# An antibody Fv against NusB, side chain by side chain

The target is transcription antitermination protein NusB from a Gammaproteobacteria bacterium: MSLKPSHRRKARHYAVQAIYQWQMSGNELADIENQFIETINPKKVEVPFFLELLRGTLTQLNELDETIKPHVDREVDLIDPVERAILRLSVFELSQRHDIPYKVVINEALELAKIFGAEEGHKYVNGVLDKVAKQLRPLEIRT

The starting binder is an antibody Fv: VH: QITLKESGPTLVKPTQTLTLTCTVSGFSLTKYGVHWIRQPPGKALEWLGVILSNGNKQYNAAFMSRLTITKDNSKNQVVLTMNNMDPVDTATYYCARLSSKSVQLAYWGQGTLVTVSS VL: DIQMTQSPSSLSASVGDRVTITCKASQDVLLFLAWYQQKPGKAPKLLIYDVDRRFTGVPDRFSGSGYGTDFTFTISSLQPEDIATYFCQQNILLRYTFGQGTKLEIK

Predicted starting complex, target first:
Amino acid sequence: MSLKPSHRRKARHYAVQAIYQWQMSGNELADIENQFIETINPKKVEVPFFLELLRGTLTQLNELDETIKPHVDREVDLIDPVERAILRLSVFELSQRHDIPYKVVINEALELAKIFGAEEGHKYVNGVLDKVAKQLRPLEIRT
Amino acid sequence: QITLKESGPTLVKPTQTLTLTCTVSGFSLTKYGVHWIRQPPGKALEWLGVILSNGNKQYNAAFMSRLTITKDNSKNQVVLTMNNMDPVDTATYYCARLSSKSVQLAYWGQGTLVTVSS
Amino acid sequence: DIQMTQSPSSLSASVGDRVTITCKASQDVLLFLAWYQQKPGKAPKLLIYDVDRRFTGVPDRFSGSGYGTDFTFTISSLQPEDIATYFCQQNILLRYTFGQGTKLEIK
């Protein structure tokens, strides 16, 4: 049973921060995870969802990047680091959390891009995820 | 003991290039990044940028056209280069490292005042 | 860029007083906010990280609270050695911006 939408949204905010920190720093996943666990208030954030997003994204990175790669105009490592983190996290959700509607995943990614990203980043993220969703959720989209 | 120390010129003429070196001790540049921050006299601190443990760099957009950060892991040195200095760039320049427990700047050098004037 | 605005810009108080400083962010910074103490001629010293967590060796009289855009730093009982400038700092995505500072003096 999921917590309030705001708790889940905040878990995504923390996950983007943690994934970005991993991308930029090269620190081990375990160290980043421990840092964030000590910080997050479990009364306001769905901590199990945060952990699922962080661990799931970083332990499946190769598969996620291969899913993203056909739908972008550059190497994944050349995508802006903020957009890259959002794309990786959102593709993890699309591929592994079928209980979350694809429109919700894309909308949350768009909001993350507006909060954290550069001026045009949300349009780029939306365009890529629309294409990825057609690949990963064909039955959901056809209905 | 974790230490960082800034060294370089204290006086630079307008249009010249500033080069500052941060020498670190007590940790490895292969495991921690080093940030550069400056503080103009009487004004707020300004984050300039970072070179991370893996060599990736991130610069404050306001300075990125003039700013280069490099490092030599074996010499424990991080180098800030800032082109086309102007009197408004007069500031105390710090290098700093994050805490091992958070993403906060916990370990700072003593700072070096750089004055830009004719 | 996320702007950090502190209030007040300066403050005089007596030893033993409760001191409160506020910091407002132009955008939601969640819990990624720190407070620093800076004495004249010295580098900043980290006091509070992640809104309300005291860094190692920081006395209990220093505390922080808040979330999102509105944050408060408190010294519960001012001591003579607390003369300094205090400032907040956000670090969303490892991109740091600092408040302009609050100069604290003792009457």

The site is largely helical. The light chain covers target K10, H13, Y14, Q17, Y20 and Q21, along with V82 and F116, and reaches across to T39. Heavy CDR-H2 sits over target M24 and S25, where a helix runs out into a loop, and CDR-H3 lies beside target Q35.

Binder residues are labelled heavy or light and numbered sequentially along each chain, not by an antibody scheme. Each design adds one mutation to the template, meaning the best design so far. All structures and effects here are computed predictions and may not reflect real binding.

## CDR-H3 beside target Q35

Heavy K101->N replaces a lysine that only grazes target Q35. From the prediction, it seems that this variant binds far less strongly than the template. It cannot be placed on the target with confidence, and such a faint original contact does not explain so large a loss. The lysine stays.

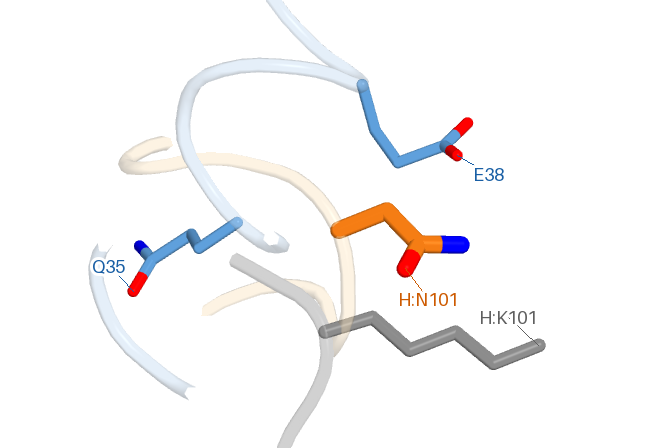
Heavy K101->N near target Q35 and E38, with the old side chain gray, the new one orange and target residues blue. Each close-up shows one of several predicted models, with close polar atoms joined by dashes; the text goes by what most predictions agree on, which may be fewer bonds.

Heavy V103->I adds a carbon to a side chain in glancing contact with target Q21 and Q35. For this variant, we'd expect binding on par with the template's. The isoleucine now rests against target Q21, but a little extra contact with a polar side chain apparently buys nothing, and valine is kept.

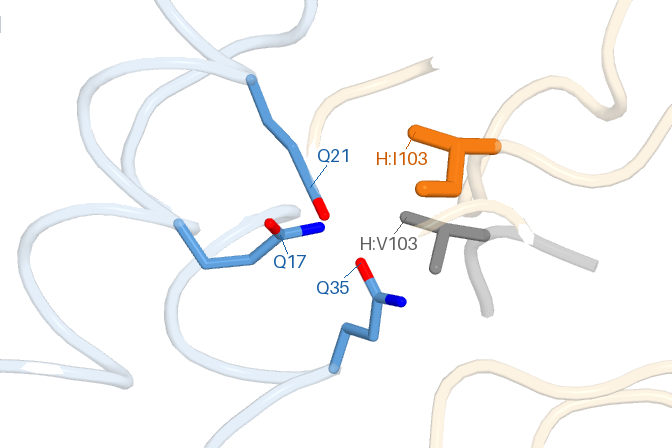
Heavy V103->I with target Q17, Q21 and Q35.

## CDR-L3 around target Q17, Y20 and Q21

Light L94->S puts a small polar residue in place of a leucine lying against target Q21. Set against the template, its predicted binding is judged far worse. No reliable pose emerges, so I can only infer that serine leaves too little nonpolar surface to cover this part of the helix.

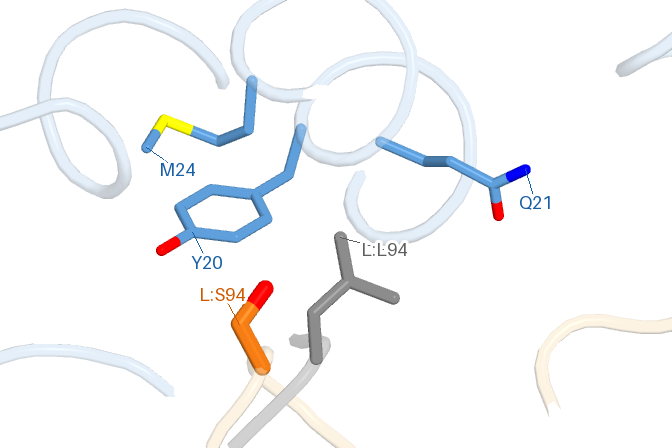
Light L94->S, laid onto the template's pose, with target Y20, Q21 and M24.

Light L93->E changes the neighbouring leucine, which nestles among target Q17, Y20, V82 and F116. On a quick look at the prediction, it seems to hurt binding badly. The model finds no convincing way to dock the variant. A carboxylate would have to shed water to enter this mostly hydrophobic pocket, with no positive partner among those residues, and that is the likely cost.

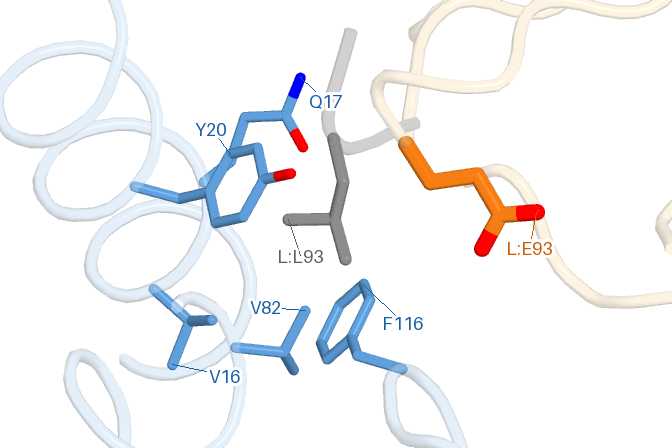
Light L93->E, superimposed on the template's pose, with target V16, Q17, Y20, V82 and F116.

Light L93->Y puts an aromatic ring in place of that same leucine between target Q17, Y20, V82 and F116. It seems, in the model, that this variant binds far more weakly than the template. Its placement is again uncertain. Tyrosine may be too large or too polar at its tip, and together with glutamate it suggests a pocket suited to a compact, nonpolar side chain. The starting design remains the template.

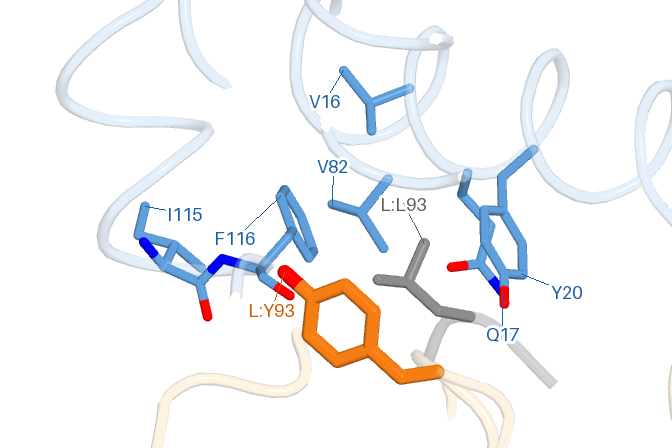
Light L93->Y, laid onto the template's pose, with target Q17, Y20, V82, I115 and F116.

Light L94->F swaps the leucine on target Q21 for a larger, flatter hydrophobe. Here we'd expect binding to be far stronger than the template's. The ring spans target Q17, Y20 and Q21, and elsewhere the backbone of heavy S99 gains a hydrogen bond to target Q35. Serine, leucine and phenylalanine rank in order of nonpolar surface, so coverage of this helix face is probably what counts. This design becomes the template.

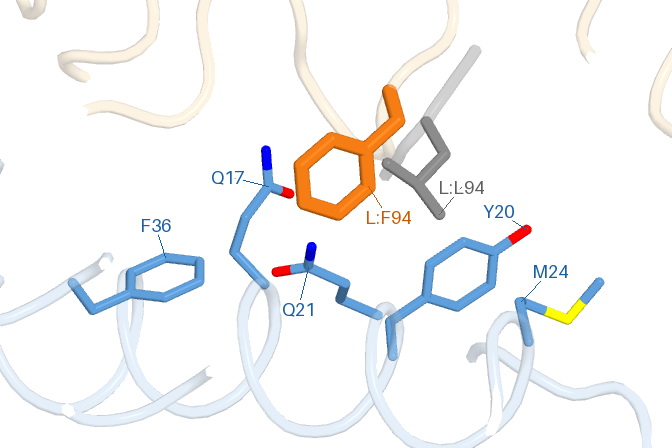
Light L94->F with target Q17, Y20, Q21, M24 and F36.

## CDR-H1 and CDR-L1 at the rim

Heavy K31->N removes a positive charge that just brushes target N27. Compared with the template, its computed binding comes out far worse. The asparagine brushes the same residue, while heavy N54 loses a hydrogen bond to the backbone of target M24 and heavy V103 comes off target F36. The heavy chain may be sitting differently, though the local contacts do not say why. Lysine is retained.

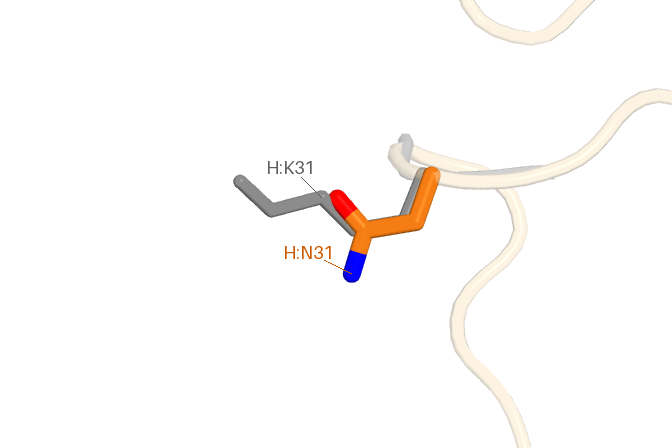
Heavy K31->N, with the template laid onto the new pose and no target residue close enough to draw.

Light D28->G deletes a side chain in marginal contact with target I115. At a glance, the mutation seems to hurt predicted binding severely. There is no trustworthy pose to inspect, and the old contact hardly accounts for the result. Glycine might loosen CDR-L1, whose residues light L30, L31 and F32 all lie on the target, but that is conjecture. The template is unchanged.

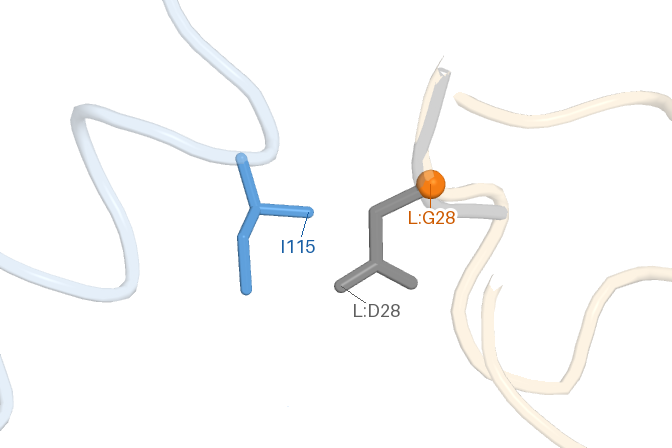
Light D28->G, superimposed on the template's pose, beside target I115.

## The heavy chain on target M24 and Q35

Heavy L52->W enlarges a CDR-H2 residue resting on target M24 and S25. The prediction suggests that this variant binds more strongly than the template. Tryptophan touches the same two residues, and heavy N54 gains a backbone-to-backbone hydrogen bond with target S25. The broad indole probably covers the methionine better and settles the loop against the end of the helix. The mutation is carried forward.

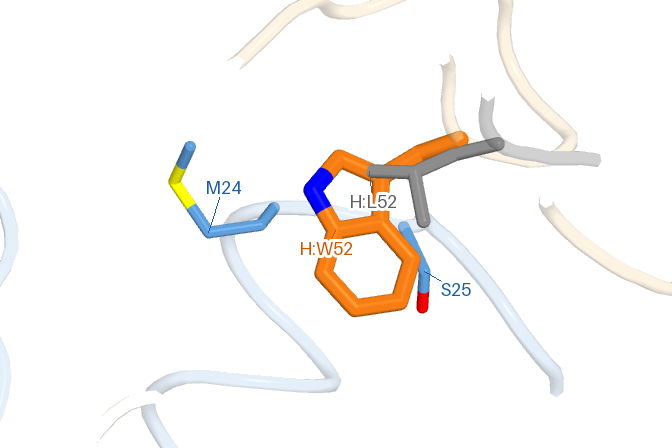
Heavy L52->W with target M24 and S25.

Heavy S102->I replaces a CDR-H3 serine whose backbone hydrogen-bonds to target Q35. For this design, we'd expect stronger binding than the template's. In place of that bond, isoleucine lies against target E38 and T39. Light D52 gains a hydrogen bond to target N41, while heavy K101 loses its backbone bond to target T39 and light Y67 leaves target P5. A branched hydrophobe plausibly suits the glutamate's methylenes and the threonine's methyl, although several contacts shift at once. This design is the new template.

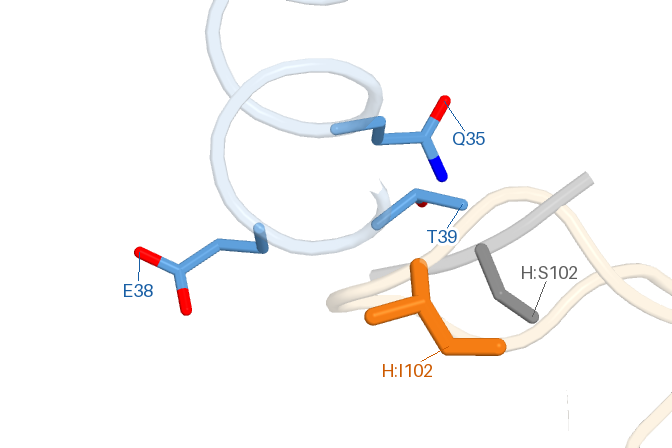
Heavy S102->I with target Q35, E38 and T39.

## Polar side chains facing target Y20 to N27

Heavy N54->I changes an asparagine that leans on target S25 and hydrogen-bonds to the backbone of target M24 and S25. Weighed against the template, its predicted binding is judged equivalent. Isoleucine keeps the backbone-to-backbone bond with target S25 and covers target M24, S25 and G26. Heavy S53 loses its bond to target S25, and the backbone of heavy K31 gains one to target N27. New contacts appear to offset lost ones, and the template keeps asparagine.

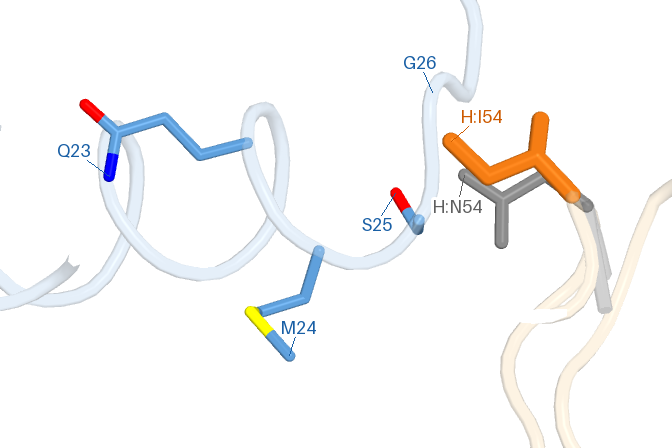
Heavy N54->I with target Q23, M24, S25 and G26.

Heavy N56->I makes the same substitution at a residue that touches target M24 and hydrogen-bonds to its backbone. On a quick reading of the model, it seems binding-neutral. Isoleucine holds the contact without the bond, which may be worth little more than the bonds both partners could make to water. The mutation is not adopted.

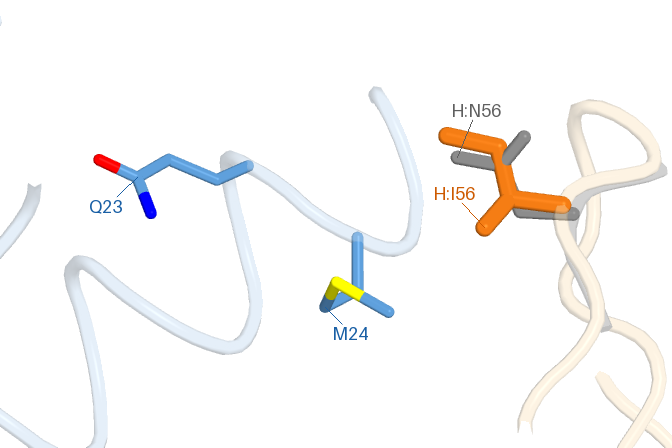
Heavy N56->I with target Q23 and M24.

Heavy Q58->L removes an amide that hydrogen-bonds to target Y20. As modelled, the variant seems to bind about as strongly as the template. Leucine only skims target Y20 and M24, so the original bond probably contributes little. Glutamine stays.

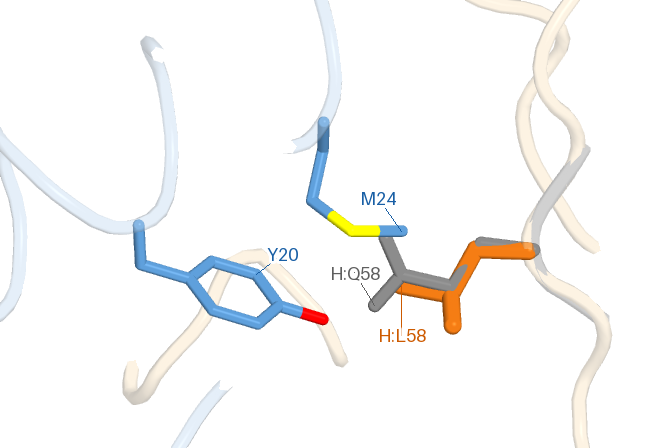
Heavy Q58->L with target Y20 and M24.

Light R95->K alters a CDR-L3 arginine at the fringe of target Y20 and V82. We'd expect this variant's binding to be on par with the template's. Lysine keeps the charge and a faint contact with target Y20, which suggests that the guanidinium has no special role. Whether the charge matters is untested, and arginine remains.

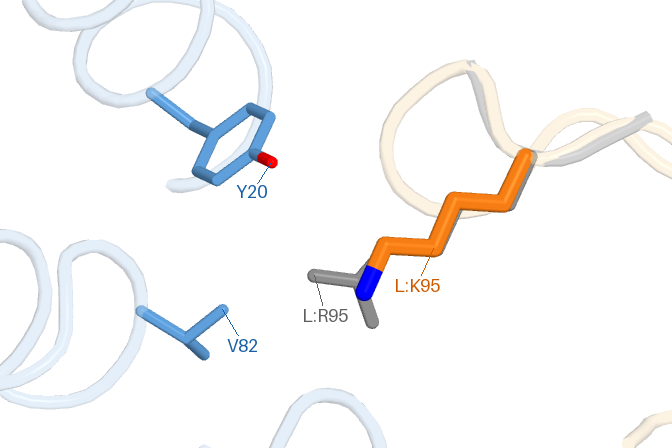
Light R95->K with target Y20 and V82.

Heavy S53->A takes away a hydroxyl that hydrogen-bonds to target N27 and to the backbone of target S25. Next to the template, its computed binding is judged about the same. Alanine scarcely reaches either residue, but the backbone of heavy K31 picks up a bond to target N27 and heavy N54 settles on target G26. These neighbours may compensate. The template keeps serine.

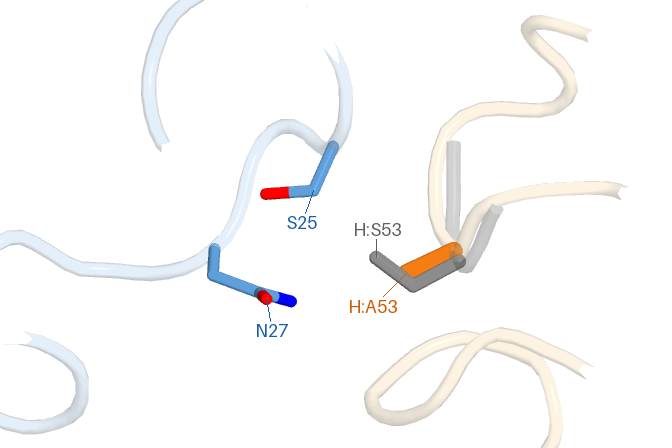
Heavy S53->A with target S25 and N27.

## The CDR3 loops at target Q35 and Q21

Heavy S99->G strips the side chain from a residue whose backbone hydrogen-bonds to target Q35. In brief, the mutation seems neutral for predicted binding. The bond survives, since it needs no side chain. Heavy K101 comes onto target E38, while heavy I102 loses contact with target E38 and T39. Either these changes cancel, or that packing is only part of the isoleucine's benefit. Serine is retained.

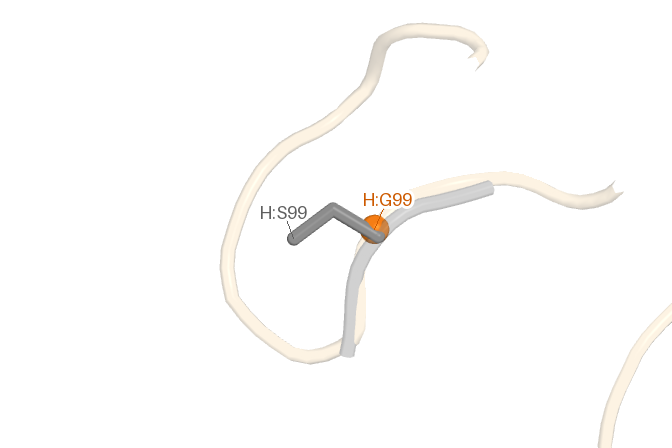
Heavy S99->G, with no target residue near enough to be shown.

Light F94->Y adds a hydroxyl to the ring lying across target Q17, Y20 and Q21. It seems from the prediction that this variant binds about as strongly as the template. Tyrosine keeps all three contacts and hydrogen-bonds to target Q21 and the backbone of target Q17, and heavy W52 now touches target Q21. The new bonds probably just repay the cost of taking the hydroxyl out of water, leaving the ring to do the work. Phenylalanine stays.

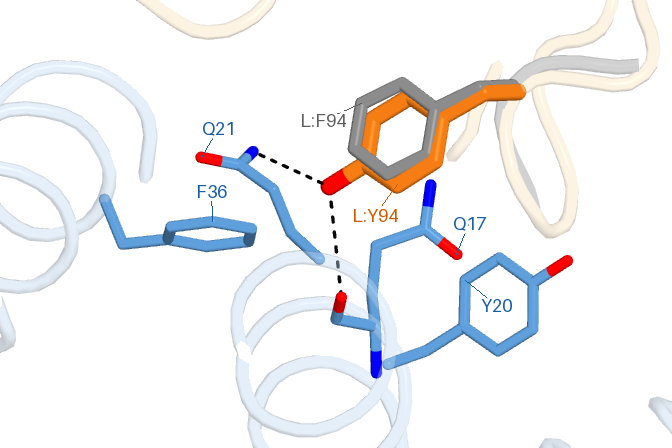
Light F94->Y with target Q17, Y20, Q21 and F36.

## The interface as a whole

The best design is light L94->F / heavy L52->W / heavy S102->I. Its interface is modelled with confidence, and it is predicted to bind far better than the starting Fv.

Its sequence is: VH: QITLKESGPTLVKPTQTLTLTCTVSGFSLTKYGVHWIRQPPGKALEWLGVIWSNGNKQYNAAFMSRLTITKDNSKNQVVLTMNNMDPVDTATYYCARLSSKIVQLAYWGQGTLVTVSS VL: DIQMTQSPSSLSASVGDRVTITCKASQDVLLFLAWYQQKPGKAPKLLIYDVDRRFTGVPDRFSGSGYGTDFTFTISSLQPEDIATYFCQQNILFRYTFGQGTKLEIK

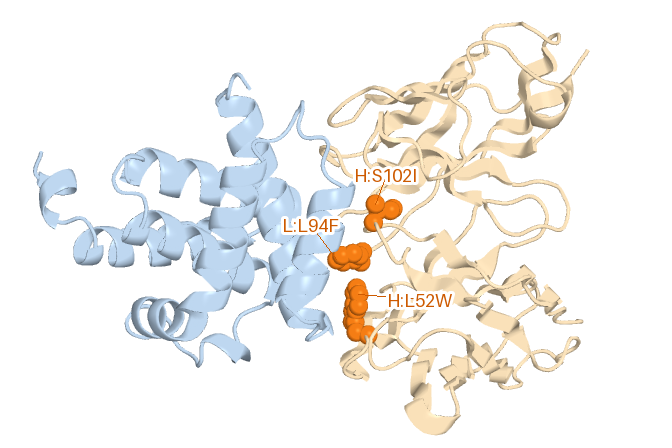
The whole final complex, with the target pale blue, the binder pale orange and the side chains that differ from the start as orange spheres.

The predictions favor a hydrophobic centre built on CDR-L3. Light position 93 suits leucine in the pocket formed by target Y20, V82 and F116, where glutamate and tyrosine both fare badly. Light position 94 does best with an aromatic ring across target Q17, Y20 and Q21, either phenylalanine or tyrosine, and poorly with serine. On the heavy chain, they favor tryptophan at position 52 over target M24 and S25, and isoleucine at position 102 beside target E38 and T39.

Individual side-chain hydrogen bonds appear to matter less, since those of heavy S53, N54, N56 and Q58 can each be given up singly with little predicted change. Sparse contact, however, does not make a position safe to mutate. The predictions favor keeping the charged residues heavy K31, heavy K101 and light D28, and avoiding asparagine at the first two and glycine at the third.